# Minibinder replacements against a CGNR zinc finger protein

The target is a CGNR zinc finger domain-containing protein from Hyphomicrobiales.

Target sequence: MSVSWINDLIDRYGMTYPRAITERDITERDRDRLHEIAKEFRVIFSMPQDELANFSNAVLEKTRFSPRIMNHGGSGWHIHYYDDFSFDERIRSNTAMSIMSLIIHGEAGRLKTCKAETCGNVFVDTTRNASKVYCDVKTCGNRAHVANFRAKAQNSTPF

Starting binder: MSPSSERYRKLIAALKAAKSALDVNLAILNWLVNIPHGGDDDDDDEFVRELREVVLELLRRARRR

Predicted starting complex, target first:
Amino acid sequence: MSVSWINDLIDRYGMTYPRAITERDITERDRDRLHEIAKEFRVIFSMPQDELANFSNAVLEKTRFSPRIMNHGGSGWHIHYYDDFSFDERIRSNTAMSIMSLIIHGEAGRLKTCKAETCGNVFVDTTRNASKVYCDVKTCGNRAHVANFRAKAQNSTPF
Amino acid sequence: MSPSSERYRKLIAALKAAKSALDVNLAILNWLVNIPHGGDDDDDDEFVRELREVVLELLRRARRR
């Protein structure tokens, strides 16, 4: 795996050195906590915007989000979001901030549920014009297209 | 091939294409909300271990600066 994209991730995700992220914080318990976070955030995909704003504020209030600018050991000035936060707390806080940014820019409609009847997945539409209707076009889109074609083809004529 | 490997590849591709902190966070959210909740999915465990290694490498690099 290339190291160059890891450096880009550090710059873009804002992951600077915080002692709160350790091997203990990234364990099998992190899997369980990620599942809990996934459940917590799935509800946002069916929320009207006012409820979405209240939800996002409540998440940050619980996580004690406190960004600071710091210059550790001459490494240069950077923003620290989380001094003692665990991995899951960072993801929860970053997700809440992303929801707030969607609301501010009038893009809460990018939070969608897949249109495929049998899927039930939720997704964030990151396409330029927010026109995506299926979570995965190659699977859910194709399945819906085949079902529509079969429904139209049922009108067969006997001899 | 595996559903976990494909989710991982999609996440990595989205992170590489990201132009802002928002793009990064939306990529993480998009990956996060569909994590299978089934318990015994070995592909899911491998994905968490890979993400853990990426985070630890990022921390190790930050310490060297």

Every structure and binding effect here is computed, not measured.

## Trial 1

The starting binder, our first template, receives p.Tyr8Lys, p.Ile35Glu, p.Val54His and p.Arg65Lys. Tyr8 rests on the target's Met1 and Ile35 on its His35, while Val54 and Arg65 have no lasting contact.

Predicted binding is reduced, and the template stays. No reliable pose emerges, though putting charges in place of packing side chains may be the cost.

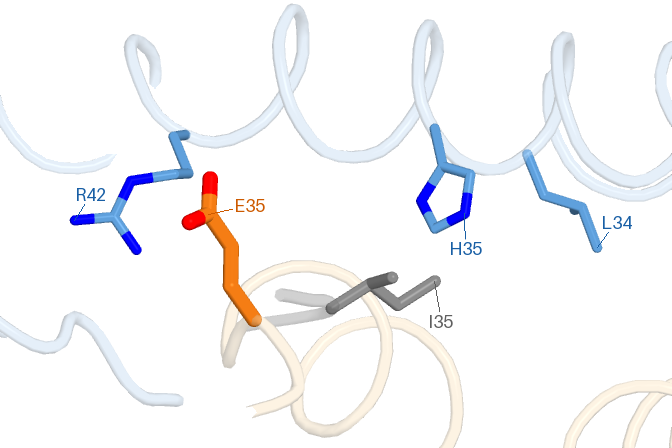
Position of p.Ile35Glu near target Leu34, His35 and Arg42, with the old side chain gray, the new one orange and target residues blue. Here and below, any dashes link polar atoms that lie close in one sampled model; the discussion ignores those that don't recur across predictions.

## Trial 2

Next come p.Val48Ala, p.Arg52Met, p.Leu58Lys and p.Leu59Ala. Val48 grazes target Thr27 and Arg31, and Arg52 hydrogen-bonds to the target's Ile26 backbone. Leu58 touches target Ile10, and Leu59 covers target Pro18 and Ile21.

The predicted effect is negative. The pose is too uncertain to read, but the binder's third helix plausibly loses too much grip at once.

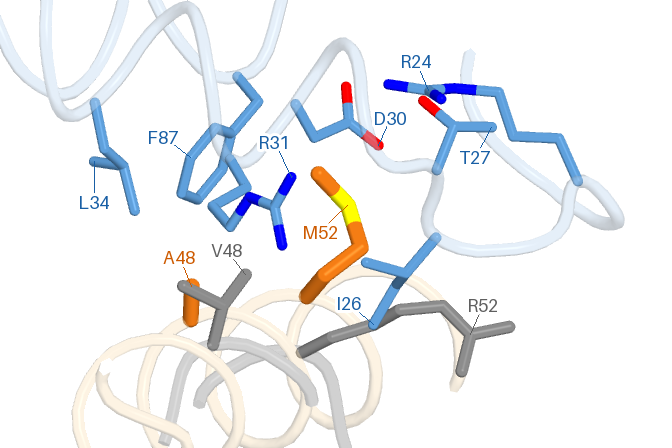
Sites of p.Arg52Met and p.Val48Ala near target Ile26, Thr27 and Arg31.

## Trial 3

This trial pairs p.His37Glu with p.Leu59Asn. His37, in a loop, brushes target His35 and Lys39, while Leu59 lies against target Pro18 and Ile21.

Predicted affinity increases, making this the template. In a shifted pose, Glu37 forms a salt bridge with target Arg42, and Asn59 hydrogen-bonds to the target's Ile21 backbone. Either could explain the gain, since both give a polar target group a partner.

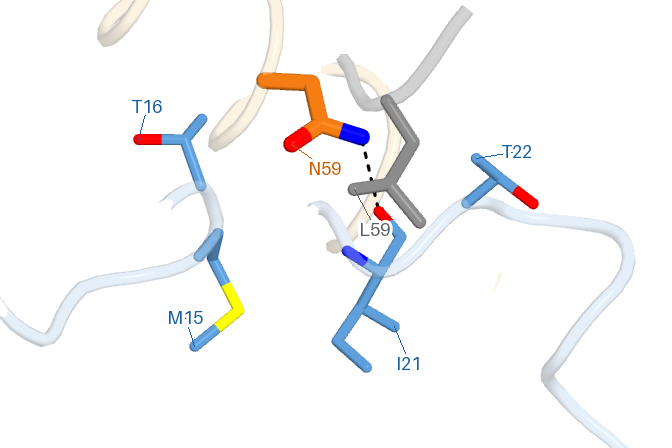
View of p.Leu59Asn by target Ile21 and Thr22, with the old binder laid onto the new pose.

## Trial 4

The replacements are p.Leu29Asn and p.Gly39Asp. Leu29, in the second helix, sits against target Thr95 and Val124, and Gly39 just reaches target His35.

Predicted binding is sharply reduced. Asn29 keeps Thr95 but loses Val124, while Asp39 adds nothing. A polar amide probably suits this greasy patch poorly, although losing glycine could also strain the loop.

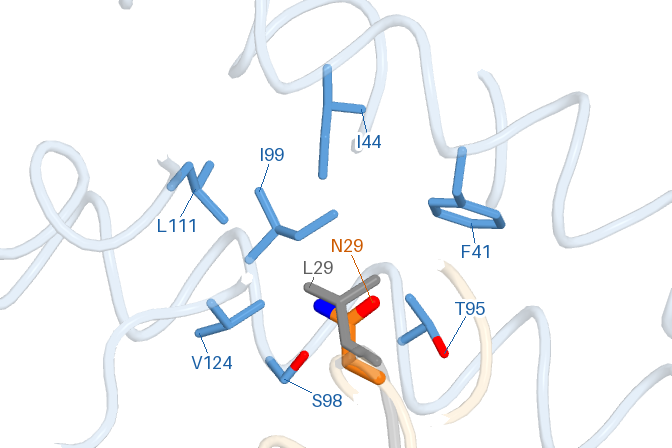
Close-up of p.Leu29Asn among target Phe41, Thr95 and Val124.

## Trial 5

Here p.Pro36Val joins p.Arg52Met. Pro36 makes a backbone hydrogen bond to target His35. Arg52 lies along target Glu23 and Ile26, bonding to the latter's backbone.

The pair is predicted to diminish binding greatly. The pose moves, Val36 loses contact, and Met52 merely touches Ile26. Methionine has no side-chain donor for that backbone, and proline may have been holding the loop in shape.

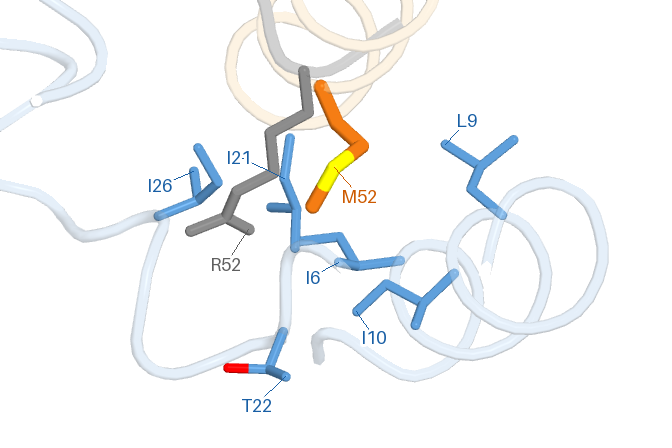
Position of p.Arg52Met near target Thr22 and Ile26, with the old binder superimposed on the new pose.

## Trial 6

This set is p.Leu22Tyr, p.Asp44Leu, p.Phe47Glu and p.Leu56His. Leu22 skims target Asn7, Ser98 and Ser101. Asp44 forms a salt bridge with target Arg31, Phe47 covers target Arg31, Leu34 and His35, and Leu56 meets target Glu23.

The variant is inferior by the score. In the altered pose, Tyr22 and His56 hydrogen-bond to target Glu107 and Glu23, respectively. Leu44 takes over Phe47's partners while Glu47 loses contact, so losing hydrophobic bulk at 47 may outweigh the new bonds.

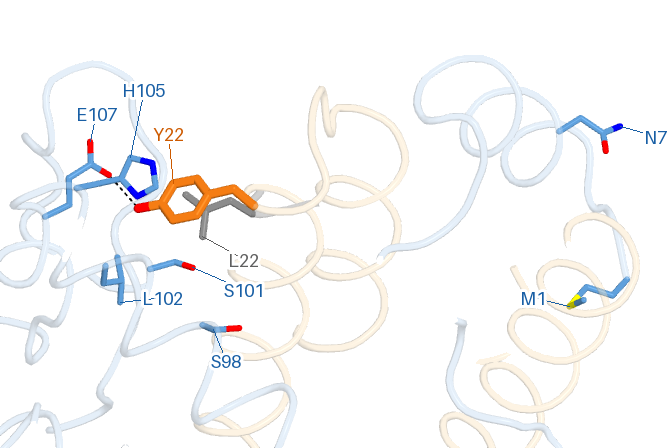
View of p.Leu22Tyr with target Ser101, Leu102, His105 and Glu107.

## Trial 7

Now p.Leu22Ile accompanies p.Asn59Phe. Leu22 lightly touches the target around Ser98 and Ser101, and Asn59 bonds to its Ile21 backbone.

Predicted affinity decreases steeply. The binder shifts, with Ile22 on Ser101 and Phe59 on target Tyr17. The ring cannot replace asparagine's hydrogen bond, a likely part of the loss.

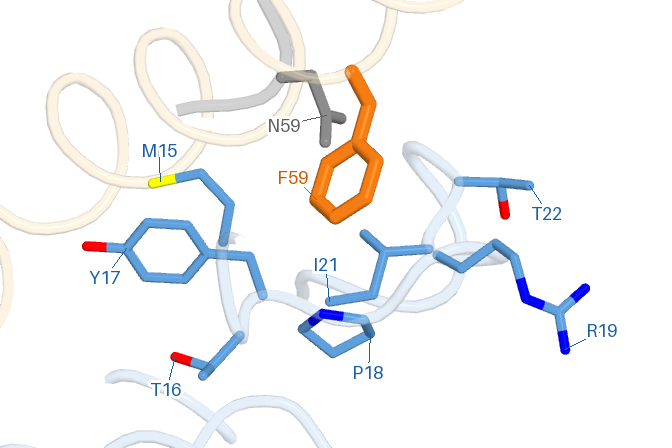
Close-up of p.Asn59Phe beside target Tyr17, Pro18 and Ile21.

## Trial 8

The template receives p.Leu32Val, p.Glu37Arg, p.Asp45Glu and p.Leu58Phe. Leu32 nestles against target Ile37, Ala38 and Phe41. Glu37 pairs with target Arg42, Leu58 touches target Met15, and Asp45 has no steady partner.

The predicted effect is negative. Val32 reaches only Ile37, Arg37 trades the salt bridge for target His35, and neither Glu45 nor Phe58 holds a contact. Valine may be too short, and a positive charge may be unwelcome near Arg42.

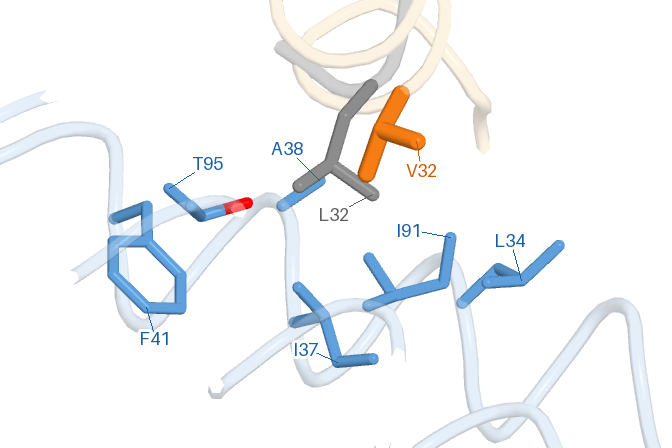
Site of p.Leu32Val among target Ile37, Ala38 and Phe41.

## Trial 9

This trial combines p.Asn30Leu and p.Arg52Leu. Asn30 hydrogen-bonds to the target's backbone at Val124, and Arg52 does so at Ile26.

Predicted binding is much reduced. The pose changes, with Leu30 spreading over target Phe45, Val122, Phe123 and Val124, and Leu52 touching Ile26. Both hydrogen bonds vanish, and the extra packing apparently cannot compensate.

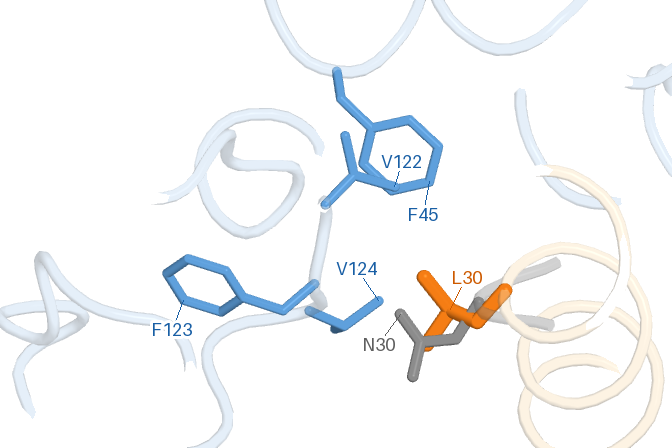
View of p.Asn30Leu against target Phe45, Val122, Phe123 and Val124.

## Trial 10

Next are p.Ala21Ser and p.Leu51Gln. Ala21 sits against target Asp11, and Leu51 against target Ile26, Asp30 and Arg31.

The predicted effect is strongly negative, with no dependable pose. Glutamine may fit badly where leucine covered a partly hydrophobic surface, but serine's share is unknown.

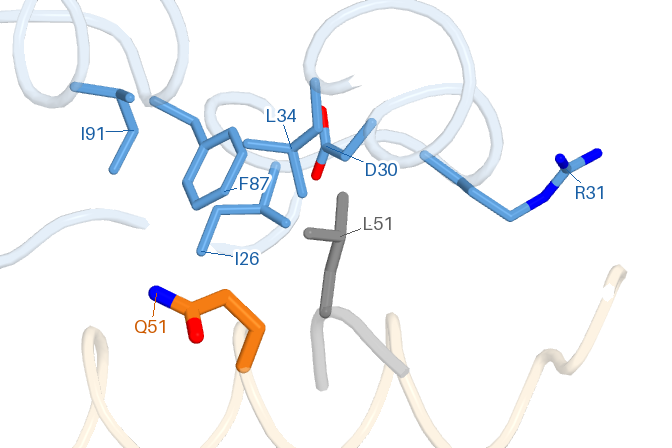
Position of p.Leu51Gln near target Ile26, Leu34 and Phe87.

## Trial 11

The replacements are p.Ala21Arg, p.Leu26Ile, p.Asn34Arg and p.Leu51Tyr. Ala21 meets target Asp11, and Leu26 meets target Leu102 and Val124. Asn34 brushes target Arg42 and Val122, while Leu51 touches target Ile26, Asp30 and Arg31.

This design is far inferior by the score. Arg21 gains a salt bridge to Asp11, Arg34 bonds to target Asn121, binder Ile26 touches target Phe45 and Val124, and Tyr51 reaches target Leu34 and Phe87. However, the pose shifts and binder Lys10 loses its salt bridge to target Asp136, perhaps because the larger side chains displace the helices.

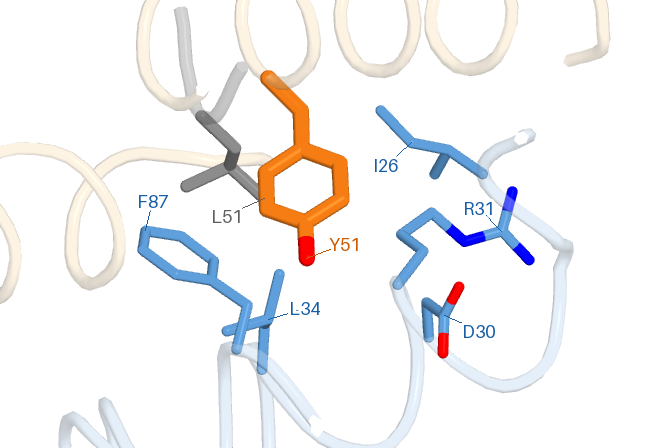
Close-up of p.Leu51Tyr with target Ile26, Leu34 and Phe87.

## Trial 12

Here p.Glu37Ser comes with p.Leu51Phe. Glu37 pairs with target Arg42, and Leu51 lies on target Ile26, Asp30 and Arg31.

Predicted affinity decreases. Ser37 only grazes target Lys39, and Phe51 moves onto target Leu34, Phe87 and Ile91 as the binder shifts. The missing salt bridge or the bulkier ring could be responsible.

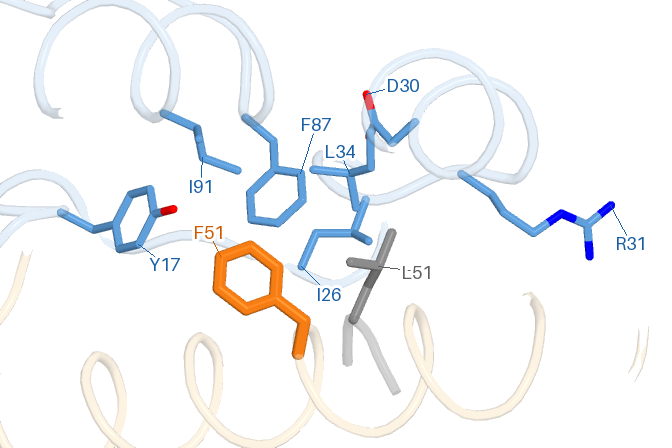
View of p.Leu51Phe beside target Leu34, Phe87 and Ile91.

## Trial 13

This trial tests p.Asn25Ile and p.Val48Tyr. Asn25 touches target Ile10, and Val48 touches target Glu28 and Arg31.

Together they are predicted to diminish binding severely. Ile25 finds target Trp5, Leu9, Ser98 and Leu102, while Tyr48 bonds to the target's Ile26 backbone. The pose moves and binder Lys10 parts from target Asp136, suggesting that the new contacts cost the original fit.

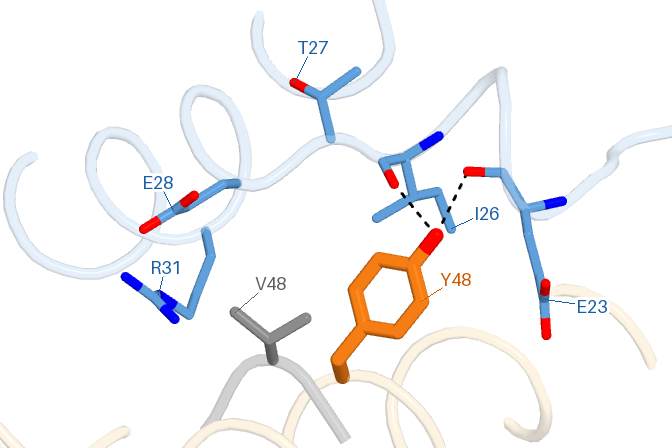
Site of p.Val48Tyr near target Glu23, Ile26 and Arg31.

## Trial 14

The set is p.Leu26Val, p.Asn30His, p.Pro36Val and p.Phe47Asn. Leu26 and Asn30 share target Val124, with Asn30 bonding to its backbone. Pro36 and Phe47 both engage target His35.

Predicted binding is heavily reduced, and no trustworthy pose results. Disturbing both patches together is probably too much.

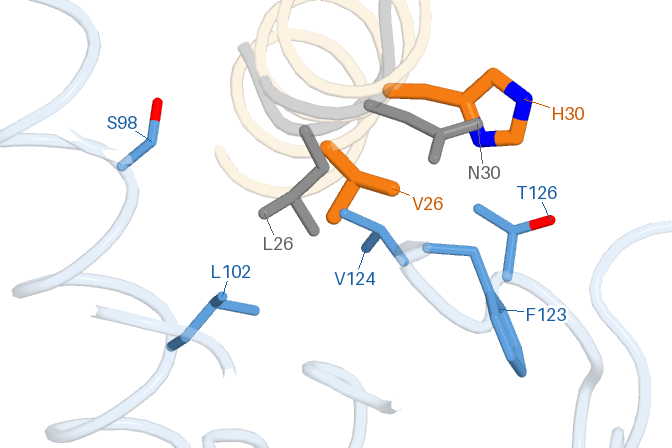
Positions of p.Leu26Val and p.Asn30His near target Leu102 and Val124.

## Trial 15

Now p.Leu26Phe joins p.Val55Leu. Leu26 rests on target Leu102 and Val124, and Val55 fits among target Ile21, Thr22, Glu23, Ile26 and Phe87.

The predicted effect is negative. Phe26 adds target Ser98 and Thr126, but Leu55 loses Thr22 and Glu23. The pose shifts and the binder's loop gives up backbone bonds to target His35 and Arg42, possibly because of crowding.

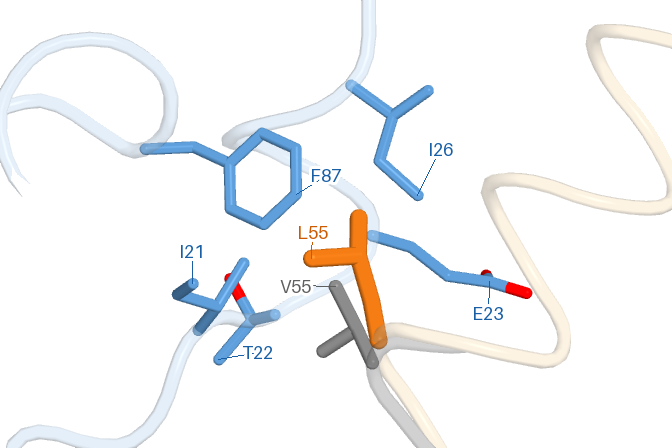
Close-up of p.Val55Leu among target Ile21, Ile26 and Phe87.

## Trial 16

The template receives p.Asp23Glu, p.Leu26Ile, p.Asp44Gln and p.Val48Leu. Asp23 has no steady partner, and Leu26 touches target Leu102 and Val124. Asp44 forms a salt bridge with target Arg31, while Val48 meets target Glu28 and Arg31.

The set is predicted to boost binding and becomes the template. Gln44 exchanges the salt bridge for a hydrogen bond to target His35, and Leu48 extends to target Ile26 and Thr27. Binder Ile26 keeps Val124, Glu23 stays free, and binder Asn25 bonds to target Ser98. Longer reach at 44 and 48 may help, though neither is tested alone.

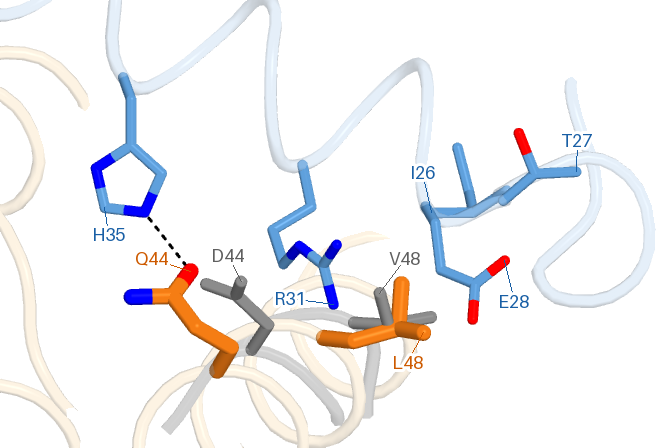
View of p.Val48Leu and p.Asp44Gln along target Thr27, Glu28, Arg31 and His35.

## Trial 17

Next come p.Ala21Phe and p.Ala62Thr. Ala21 touches target Ile10 and Asp11, bonding to the latter through its backbone. Ala62 rests on target Thr16.

Predicted affinity decreases. Phe21 keeps the packing but loses the bond, and Thr62 only skims target Met15. Small side chains probably allow a closer approach.

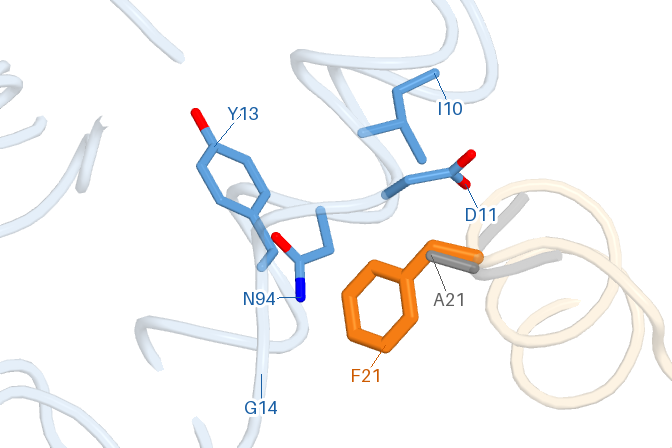
Site of p.Ala21Phe beside target Ile10 and Asp11.

## Trial 18

This trial pairs p.Leu32Ile with p.Phe47Leu. Leu32 touches target Leu34 and Ala38, and Phe47 touches target Arg31 and His35.

Predicted binding is improved, so both enter the template. Ile32 adds target Ile37, Leu47 keeps the ring's partners, and binder Ile35 settles on target Leu34. A snugger hydrophobic fit against this target helix seems likely.

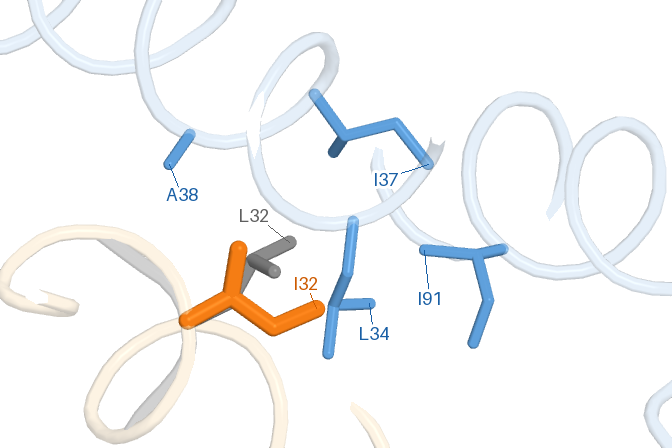
Close-up of p.Leu32Ile against target Leu34, Ile37 and Ala38.

## Trial 19

The replacements are p.Ile32Leu, a reversion, and p.Ile35Leu. Ile32 contacts target Leu34, Ile37 and Ala38, and Ile35 shares that Leu34.

The variant is inferior by the score, and the template stays. Both leucines keep the same partners, so the contacts do not explain the loss.

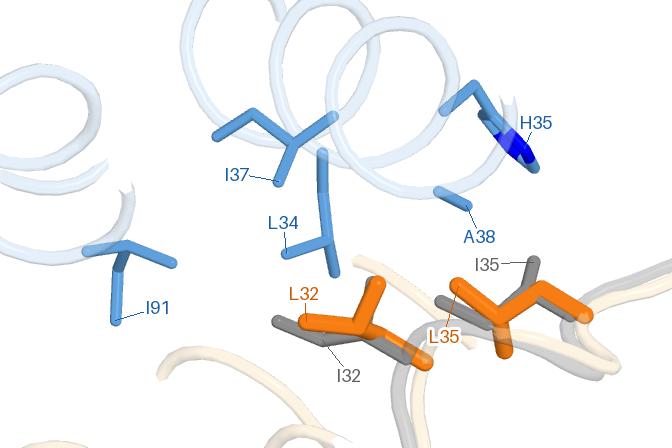
View of p.Ile32Leu and p.Ile35Leu around target Leu34, Ile37 and Ala38.

## What the predictions favor

The best design comes from trial 18 and includes the replacements from trials 3 and 16. Its predicted binding is much improved over the start, with a confidently modelled interface.

Final binder: MSPSSERYRKLIAALKAAKSALEVNIAILNWIVNIPEGGDDDDQDELLRELREVVLELNRRARRR

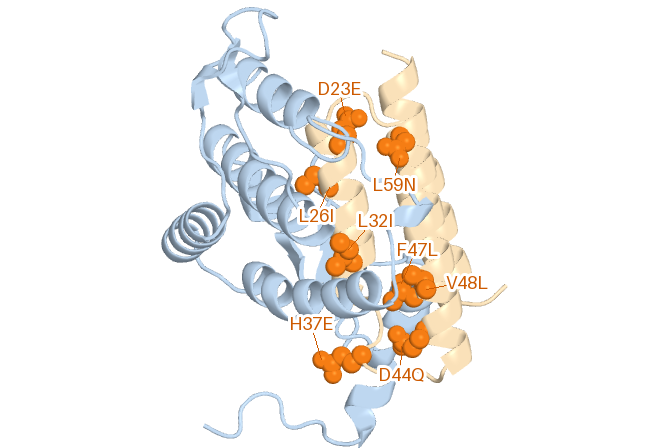
The final complex, with the target pale blue, the binder pale orange and side chains that differ from the start as orange spheres.

Replacements always come in groups, so preferences at single positions are inferences. The predictions favor medium aliphatic side chains on the binder: Ile26 by target Val124, Leu29 by target Phe45 and Thr95, and Ile32 and Ile35 around target Leu34. Leu47, Leu48, Leu51 and Val55 continue that surface along the target from Thr22 to His35.

Exposed target backbone appears to want hydrogen-bond donors, supplied by binder Asn30, Arg52 and Asn59 at target Val124, Ile26 and Ile21, respectively. Binder Gln44 bonds to target His35, and Lys10 pairs with target Asp136. Glu37 is also retained, although it ends up against target Lys39 without its earlier salt bridge.

The predictions argue for keeping binder Ala21 small and Pro36 in the loop. They disfavor aromatic rings at 21, 26, 48 and 51, polar side chains at 29, 47 and 51, and hydrophobic substitutes for the donors at 30, 52 and 59, even when these add packing.